# Mutations at the interface of a minibinder and a bacterial replication protein

The target was a replication protein from Gammaproteobacteria. The site lay along its N-terminal segment, which runs from a loop through a short strand into a helix, beside a helix near the C terminus.

Target sequence: MLWGAEGAFTPGISTPETRDVEALRLFQSFLCNSADERTKLSNVIMLWETVPKYSGEILNSVKNEELPNAHEVDFAIADHPFKMTLFPGTYYPTKNSKPLRRYPGAREQAVEQALIHLACDQAEMHRVDGETLYRVQFSIRDMARVLKAMGSTLSHAQVRQALEVLSSTIMTIKEGNDQRSSDKRHPILPSFDRIQSKEGLKQGKDVWRVQLHPLVSHAIRNVTYRQYPLSHTFGFTPYASYLIRQMHYLAPNISPAHPFTFRIQALRATTPGLNHKKISGSINALKRELEKMKVAGLLEDFHVEEIFPKRRPRGRPSPIDAEFTLHPGKDWIQHVMAGSRRMGENERTLGLPRSQRKARQETLPLL

Starting 76-residue minibinder: HHGYKTFQVFVDLTNPRGRVRRLDLRGRVPADATIEEILRVAERELRRLMRENGIPRDQHDRLVRETLRQIRKLLQ

A model of the two together, with the target as the first chain:
Amino acid sequence: MLWGAEGAFTPGISTPETRDVEALRLFQSFLCNSADERTKLSNVIMLWETVPKYSGEILNSVKNEELPNAHEVDFAIADHPFKMTLFPGTYYPTKNSKPLRRYPGAREQAVEQALIHLACDQAEMHRVDGETLYRVQFSIRDMARVLKAMGSTLSHAQVRQALEVLSSTIMTIKEGNDQRSSDKRHPILPSFDRIQSKEGLKQGKDVWRVQLHPLVSHAIRNVTYRQYPLSHTFGFTPYASYLIRQMHYLAPNISPAHPFTFRIQALRATTPGLNHKKISGSINALKRELEKMKVAGLLEDFHVEEIFPKRRPRGRPSPIDAEFTLHPGKDWIQHVMAGSRRMGENERTLGLPRSQRKARQETLPLL
Amino acid sequence: HHGYKTFQVFVDLTNPRGRVRRLDLRGRVPADATIEEILRVAERELRRLMRENGIPRDQHDRLVRETLRQIRKLLQ
């Protein structure tokens, strides 16, 4: 074995256009056995999924004029601390109405996931002033159809409003004192074009073209995404779907001997729909979702350990957290293995080092 | 009164074990630069990048020759 020696290098060249087109093509290619199976797959994007973009939904419960001007959340990736700041988006309840402010929530999360799925087929690369942009073109009708297949029944107006919120919610991400490009201010969807025809307006046939966020584009170029079975999320709540996606990316070694463990408070902090007044309500809601996963064959089993305060309060004790341990089903393990193999093949094709993936795969900054 | 243009080429150096080191080769040349002018700038920048990335010096001349041959083919 040649310890420490790299040997003679062989040079290859490519251009930014060629590289970025190939990166997109790989993002759109899946390891599967049929066209039907391919329609059930999507990509999970680690950094993009980890950013707590939808944590501000609870703030929408106040009067619109009282909505907080900013929402700040600390999070970590591989033990590196970050701070996300959201500034609420705006939407028009009707075309001529006064705009209302809103933090993105479960509705916007569903639309974003449908968009990522559409991107697996319909994303295109464009070069503008030396910069590569990945854009997705779709109709509101087609978006609503994808959402319905995923178990989310949004009207055309609700899809439009979600897109308006996503495109006007400014997000910043900072790592201490470092002003890296990924921590600049961007809308969650940086830009969009709406192409209207007079004949198309009535039927939801308006065509939208949206730009993917720089973090998503960065992930495409650097293979910081994994394939997963999107169909496993069908019929589950937003927080259960988020958990499924997180497990597929962050637990590549999941097995009967290596189950996945997380704290419910970490999950509550990152995704909407698990914000019950009593945490026991959130624990019970998640247990119901996990029982459904068990019945569906996604999980072999799961266990819950409730965590109580060190100092016993007066009266009946209530948990402050819970630790969940999830044991994967056979089908789950096979999908995770396929995802790891595909990721390795894509890394090799683009000439990326494998070692940069291990550090991120071993930690969940908020779980 | 002629402007300038930039070029960018990724140079991927693959070792026998399949590990790749990527060099982001950039340069600025007059808009009417000849292929030979572009190659001279590319060589200068490639040698700088190899030094900065710790590529063994005994490989530099060969890597430059082979890389510039590929860049020339791309420019033709």

All structures and binding changes described here were computed by a model that evaluated predicted interfaces, and none was measured. Each candidate was made from the best design so far and compared with it.

## The paired strand and its surroundings

Initially, the binder's first strand paired with the target through backbone hydrogen bonds, from binder F10, D12 and T14 to target S14, G12 and T10, respectively. The binder's second helix lay against the same stretch.

The L13I/Q59D candidate showed poorer predicted binding. Binder L13 had rested against target F9 and P11, while binder Q59 had hydrogen-bonded to the backbone of target G7 and F9. The candidate could not be placed reliably, and neither mutation could be blamed individually.

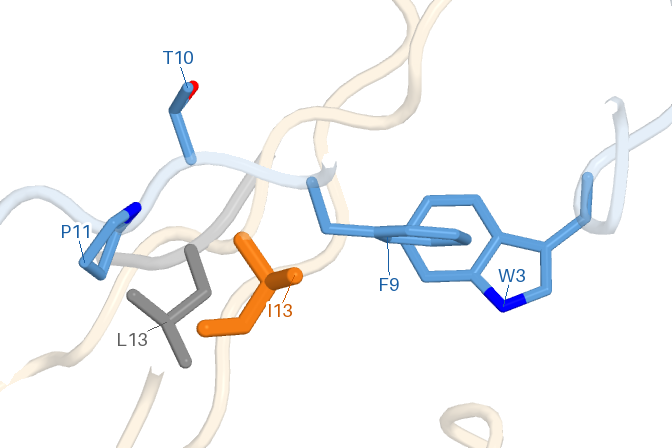
Binder L13I near target W3, F9, T10 and P11, with the old side chain gray, the new one orange and target residues blue. These views use one predicted model apiece and draw its polar contacts as dashes; the description keeps to bonds found in a majority of the models.

Once V20A was introduced, the modelled interaction persisted essentially unaltered. Neither valine nor alanine made a consistent target contact from this position on the second strand, and the starting design was retained.

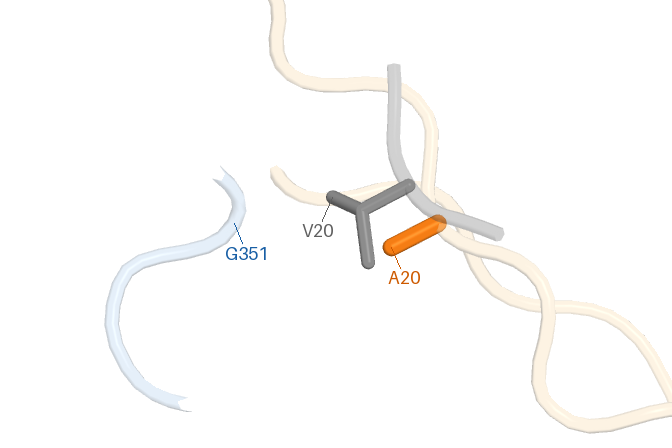
Binder V20A with target G351.

By the model's reckoning, the T14W/I71S candidate was a weaker binder than the starting design. Binder T14 had paired with target T10, and binder I71 had touched target I13. No dependable binding geometry emerged. Added bulk on the strand or lost hydrophobic surface on the helix could have been responsible.

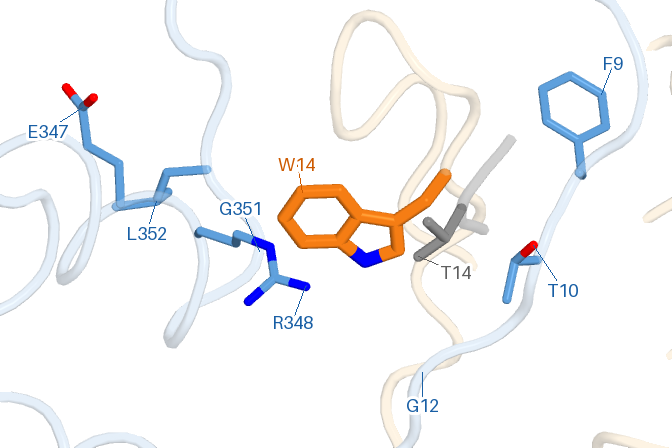
Binder T14W with target F9, T10, G12 and R348.

With R22W and Q70M swapped in, the design became a stronger predicted binder, and both mutations were carried forward. Binder R22 had sat near the similarly charged target R19. The tryptophan instead lay against target S14, R19, T349 and L350, and its backbone hydrogen-bonded to that of target T349 and G351. Binder M70 exchanged the glutamine's hydrogen bonds to the target backbone for packing along target P11, G12 and I13. Relieving repulsion and bridging the target's terminal regions plausibly helped, although the two mutations' contributions were not separated.

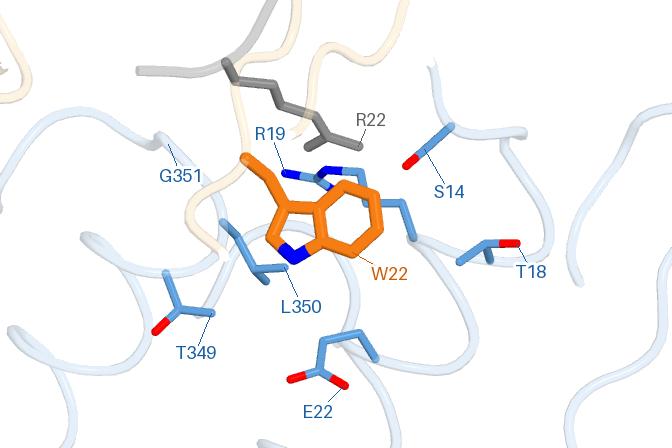
Binder R22W with target S14, R19, T349, L350 and G351.

The V11L candidate showed practically unchanged predicted binding and was not kept. Both side chains only grazed target G12 and I13, with leucine also brushing target S14. Neighbouring contacts shifted without evident net benefit.

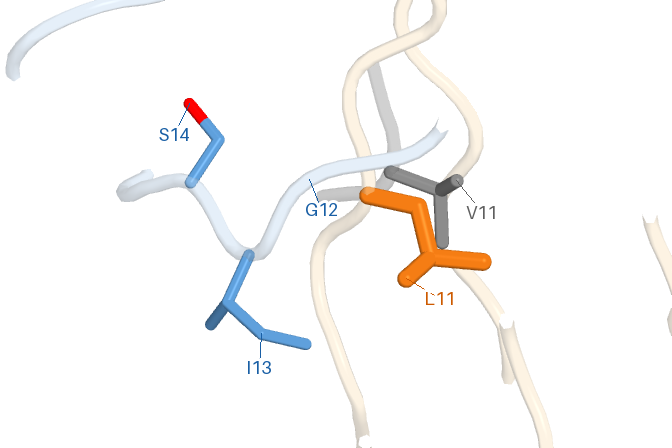
Binder V11L with target G12, I13 and S14.

## Around target W3 and F9

Once L13I was introduced alone, the predicted interaction strengthened greatly, and this candidate became the best design so far. Binder I13 preserved the contacts with target F9 and P11 and also reached target W3. Nearby, binder N15 gained packing against target W3 and hydrogen bonds to the backbone of target L2 and W3. Beta-branched isoleucine suits strands and may have fitted this aromatic patch better. The result cast suspicion on Q59D in the earlier pair, though the background had also changed.

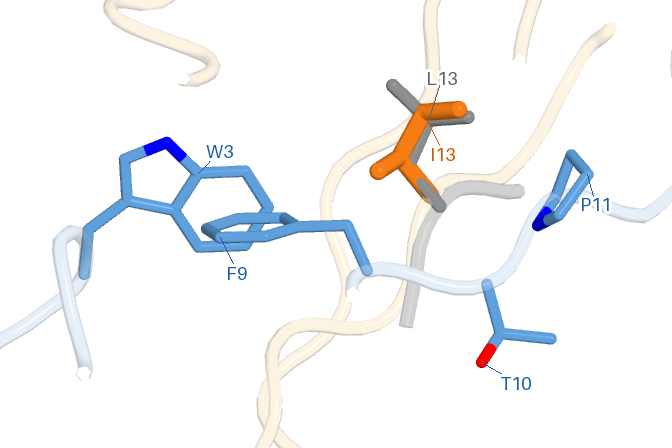
Binder L13I with target W3, F9, T10 and P11.

The model rated the N53Q candidate a stronger binder than the best design so far, and the mutation was adopted. This residue on the binder's first helix kept its backbone hydrogen bond to target W3 and added a hydrogen bond to the backbone of target R348. Glutamine's extra methylene probably gave the amide the necessary reach.

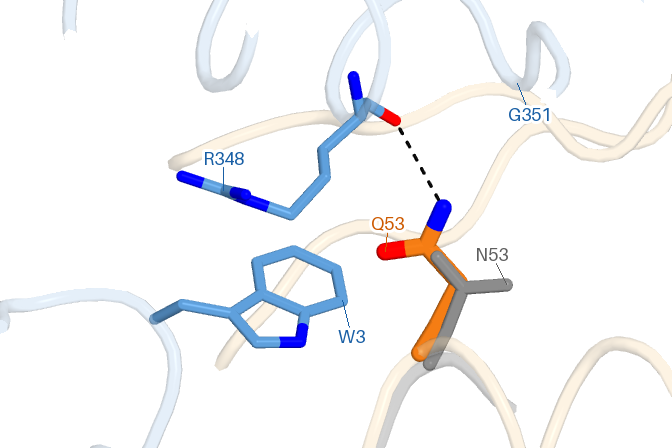
Binder N53Q with target W3, R348 and G351.

Swapping in V20R and Q59E left predicted binding much like that of the best design so far, and neither was retained. Binder R20 remained at the fringe of the interface. Binder E59 kept the packing and backbone contact with target F9 but lost the glutamine's hydrogen bond to target G7, apparently at little cost.

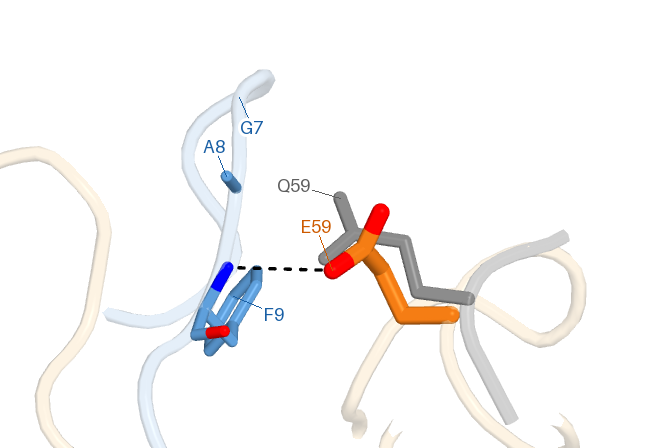
Binder Q59E with target G7, A8 and F9.

## The binder's strands, from target I13 to G351

The V9Q/V20R candidate showed far poorer predicted binding. Binder V9 had packed against target I13, whereas binder V20 had only skimmed target W3 and T349. The complex could not be modelled with confidence, so the new contacts were unknown.

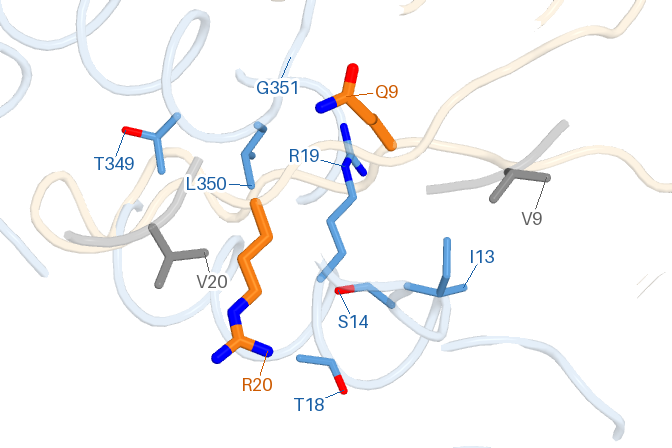
Binder V9Q and V20R, laid onto the earlier design's pose, with target I13, S14, T18 and T349.

Once V9Q was introduced by itself, the computed interaction again weakened sharply, with no reliable placement. This mutation was therefore sufficient for a large loss. A polar amide probably made a poor substitute for valine against the hydrophobic target I13.

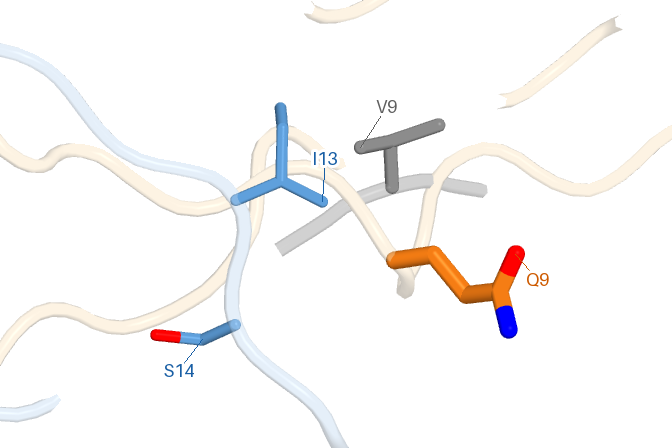
Binder V9Q, laid onto the earlier design's pose, with target I13 and S14.

By the model's estimate, the W22P/Q59D candidate was a much weaker binder than the best design so far. Binder W22 had hydrogen-bonded to target S14, T349 and G351 and nestled against target R19, E22 and L350, while binder Q59 had held target G7 and F9. The new arrangement was uncertain. Proline lacks both an aromatic ring and a backbone NH, which could have disrupted the pairing, but Q59D may also have contributed.

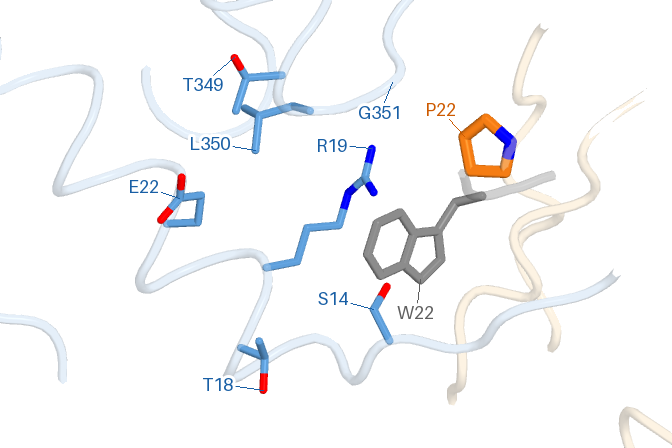
Binder W22P with target S14, R19, E22, T349, L350 and G351.

With F10Y swapped in, the candidate was expected to bind about as well as before, and phenylalanine stayed. Either residue paired with the backbone of target S14 and lay against target S14, P16 and R19, suggesting that the hydroxyl added little.

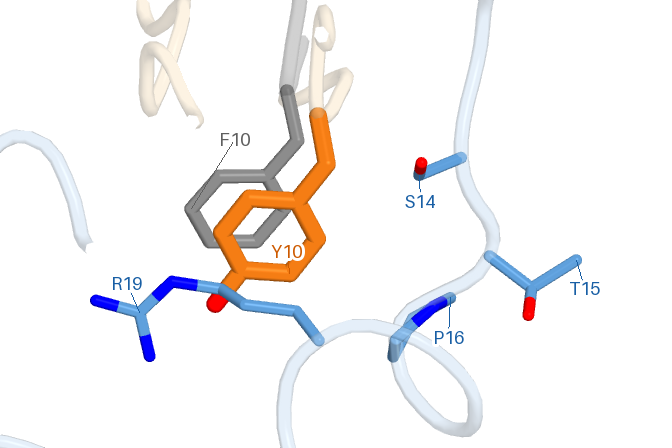
Binder F10Y with target S14, T15, P16 and R19.

The candidate carrying V20R alone showed no appreciable change in predicted binding and was set aside. Arginine made only glancing contact with target W3, T18 and T349. This neutrality also suggested that Q59E had been tolerated in the earlier pair.

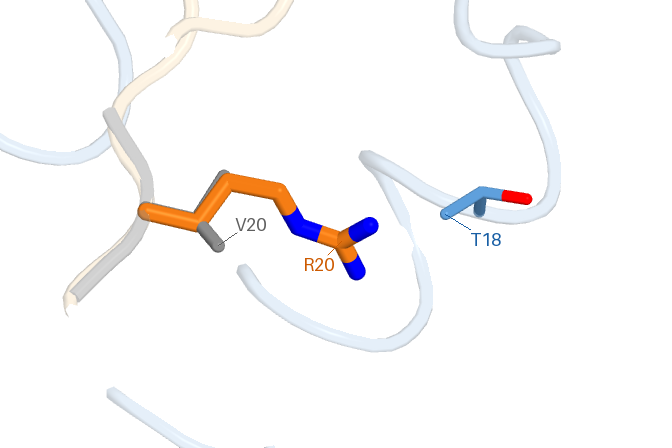
Binder V20R with target T18.

Once W22E was introduced, the modelled interaction weakened severely. No trustworthy complex was obtained, even though glutamate might have complemented target R19. The likeliest inference was that this position depended on the tryptophan's broad packing surface, which an opposite charge could not replace.

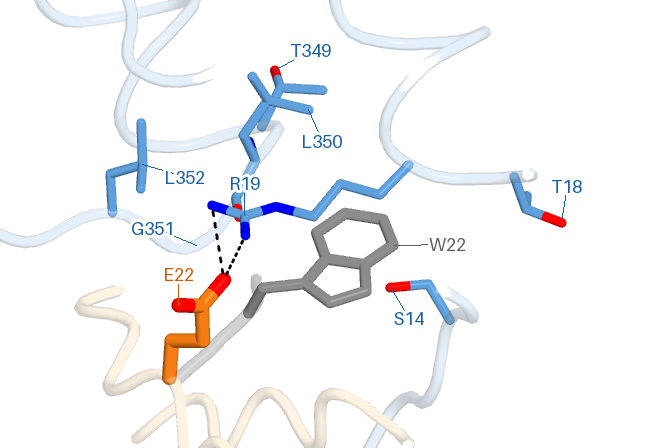
Binder W22E with target S14, R19, T349, L350 and G351.

## The loop between the binder's helices

The model judged the I55L candidate a weaker binder than the best design so far, and isoleucine stayed. Both isomers touched target W3 and F9, so their direct contacts did not explain the difference. However, binder N15 lost its hydrogen bonds to target L2 and W3, and binder L63 lost contact with target T10. The altered branching may have displaced the target's N-terminal loop.

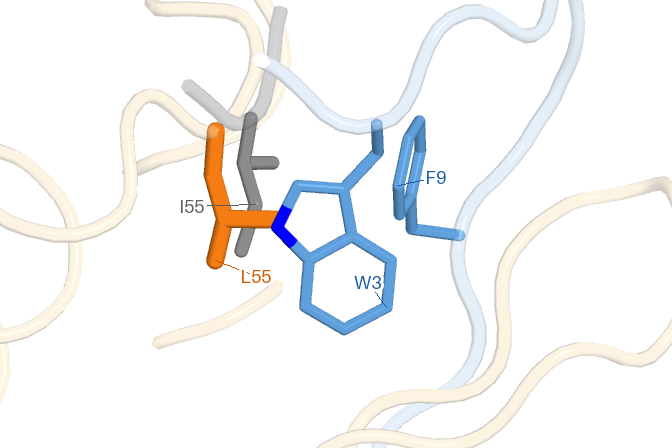
Binder I55L with target W3 and F9.

## The interface as a whole

The best design overall carried L13I, R22W, N53Q and Q70M. It had a confidently modelled interface and was predicted to bind far better than the starting design.

Final sequence: HHGYKTFQVFVDITNPRGRVRWLDLRGRVPADATIEEILRVAERELRRLMREQGIPRDQHDRLVRETLRMIRKLLQ

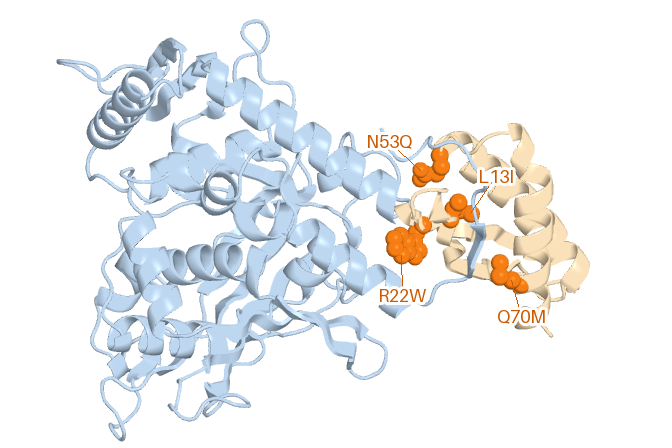
The final complex, with the target pale blue, the binder pale orange and the side chains that differ from the start as orange spheres.

The predictions favored a binder that paired its first strand with target T10 to S14 and surrounded that pairing with hydrophobic side chains. These included valine at binder position 9 against target I13, an aromatic ring at 10, and isoleucine in preference to leucine at 13 and 55, against target W3 and F9. They also favored reaching the target's C-terminal region through glutamine at binder position 53 and tryptophan at 22, the latter introduced together with methionine at 70. Binder positions 11 and 20 tolerated the substitutions tried but offered no gain. The predictions argued against glutamine at binder position 9 and glutamate at 22 and, less certainly because they appeared only in pairs, against T14W, W22P, Q59D and I71S.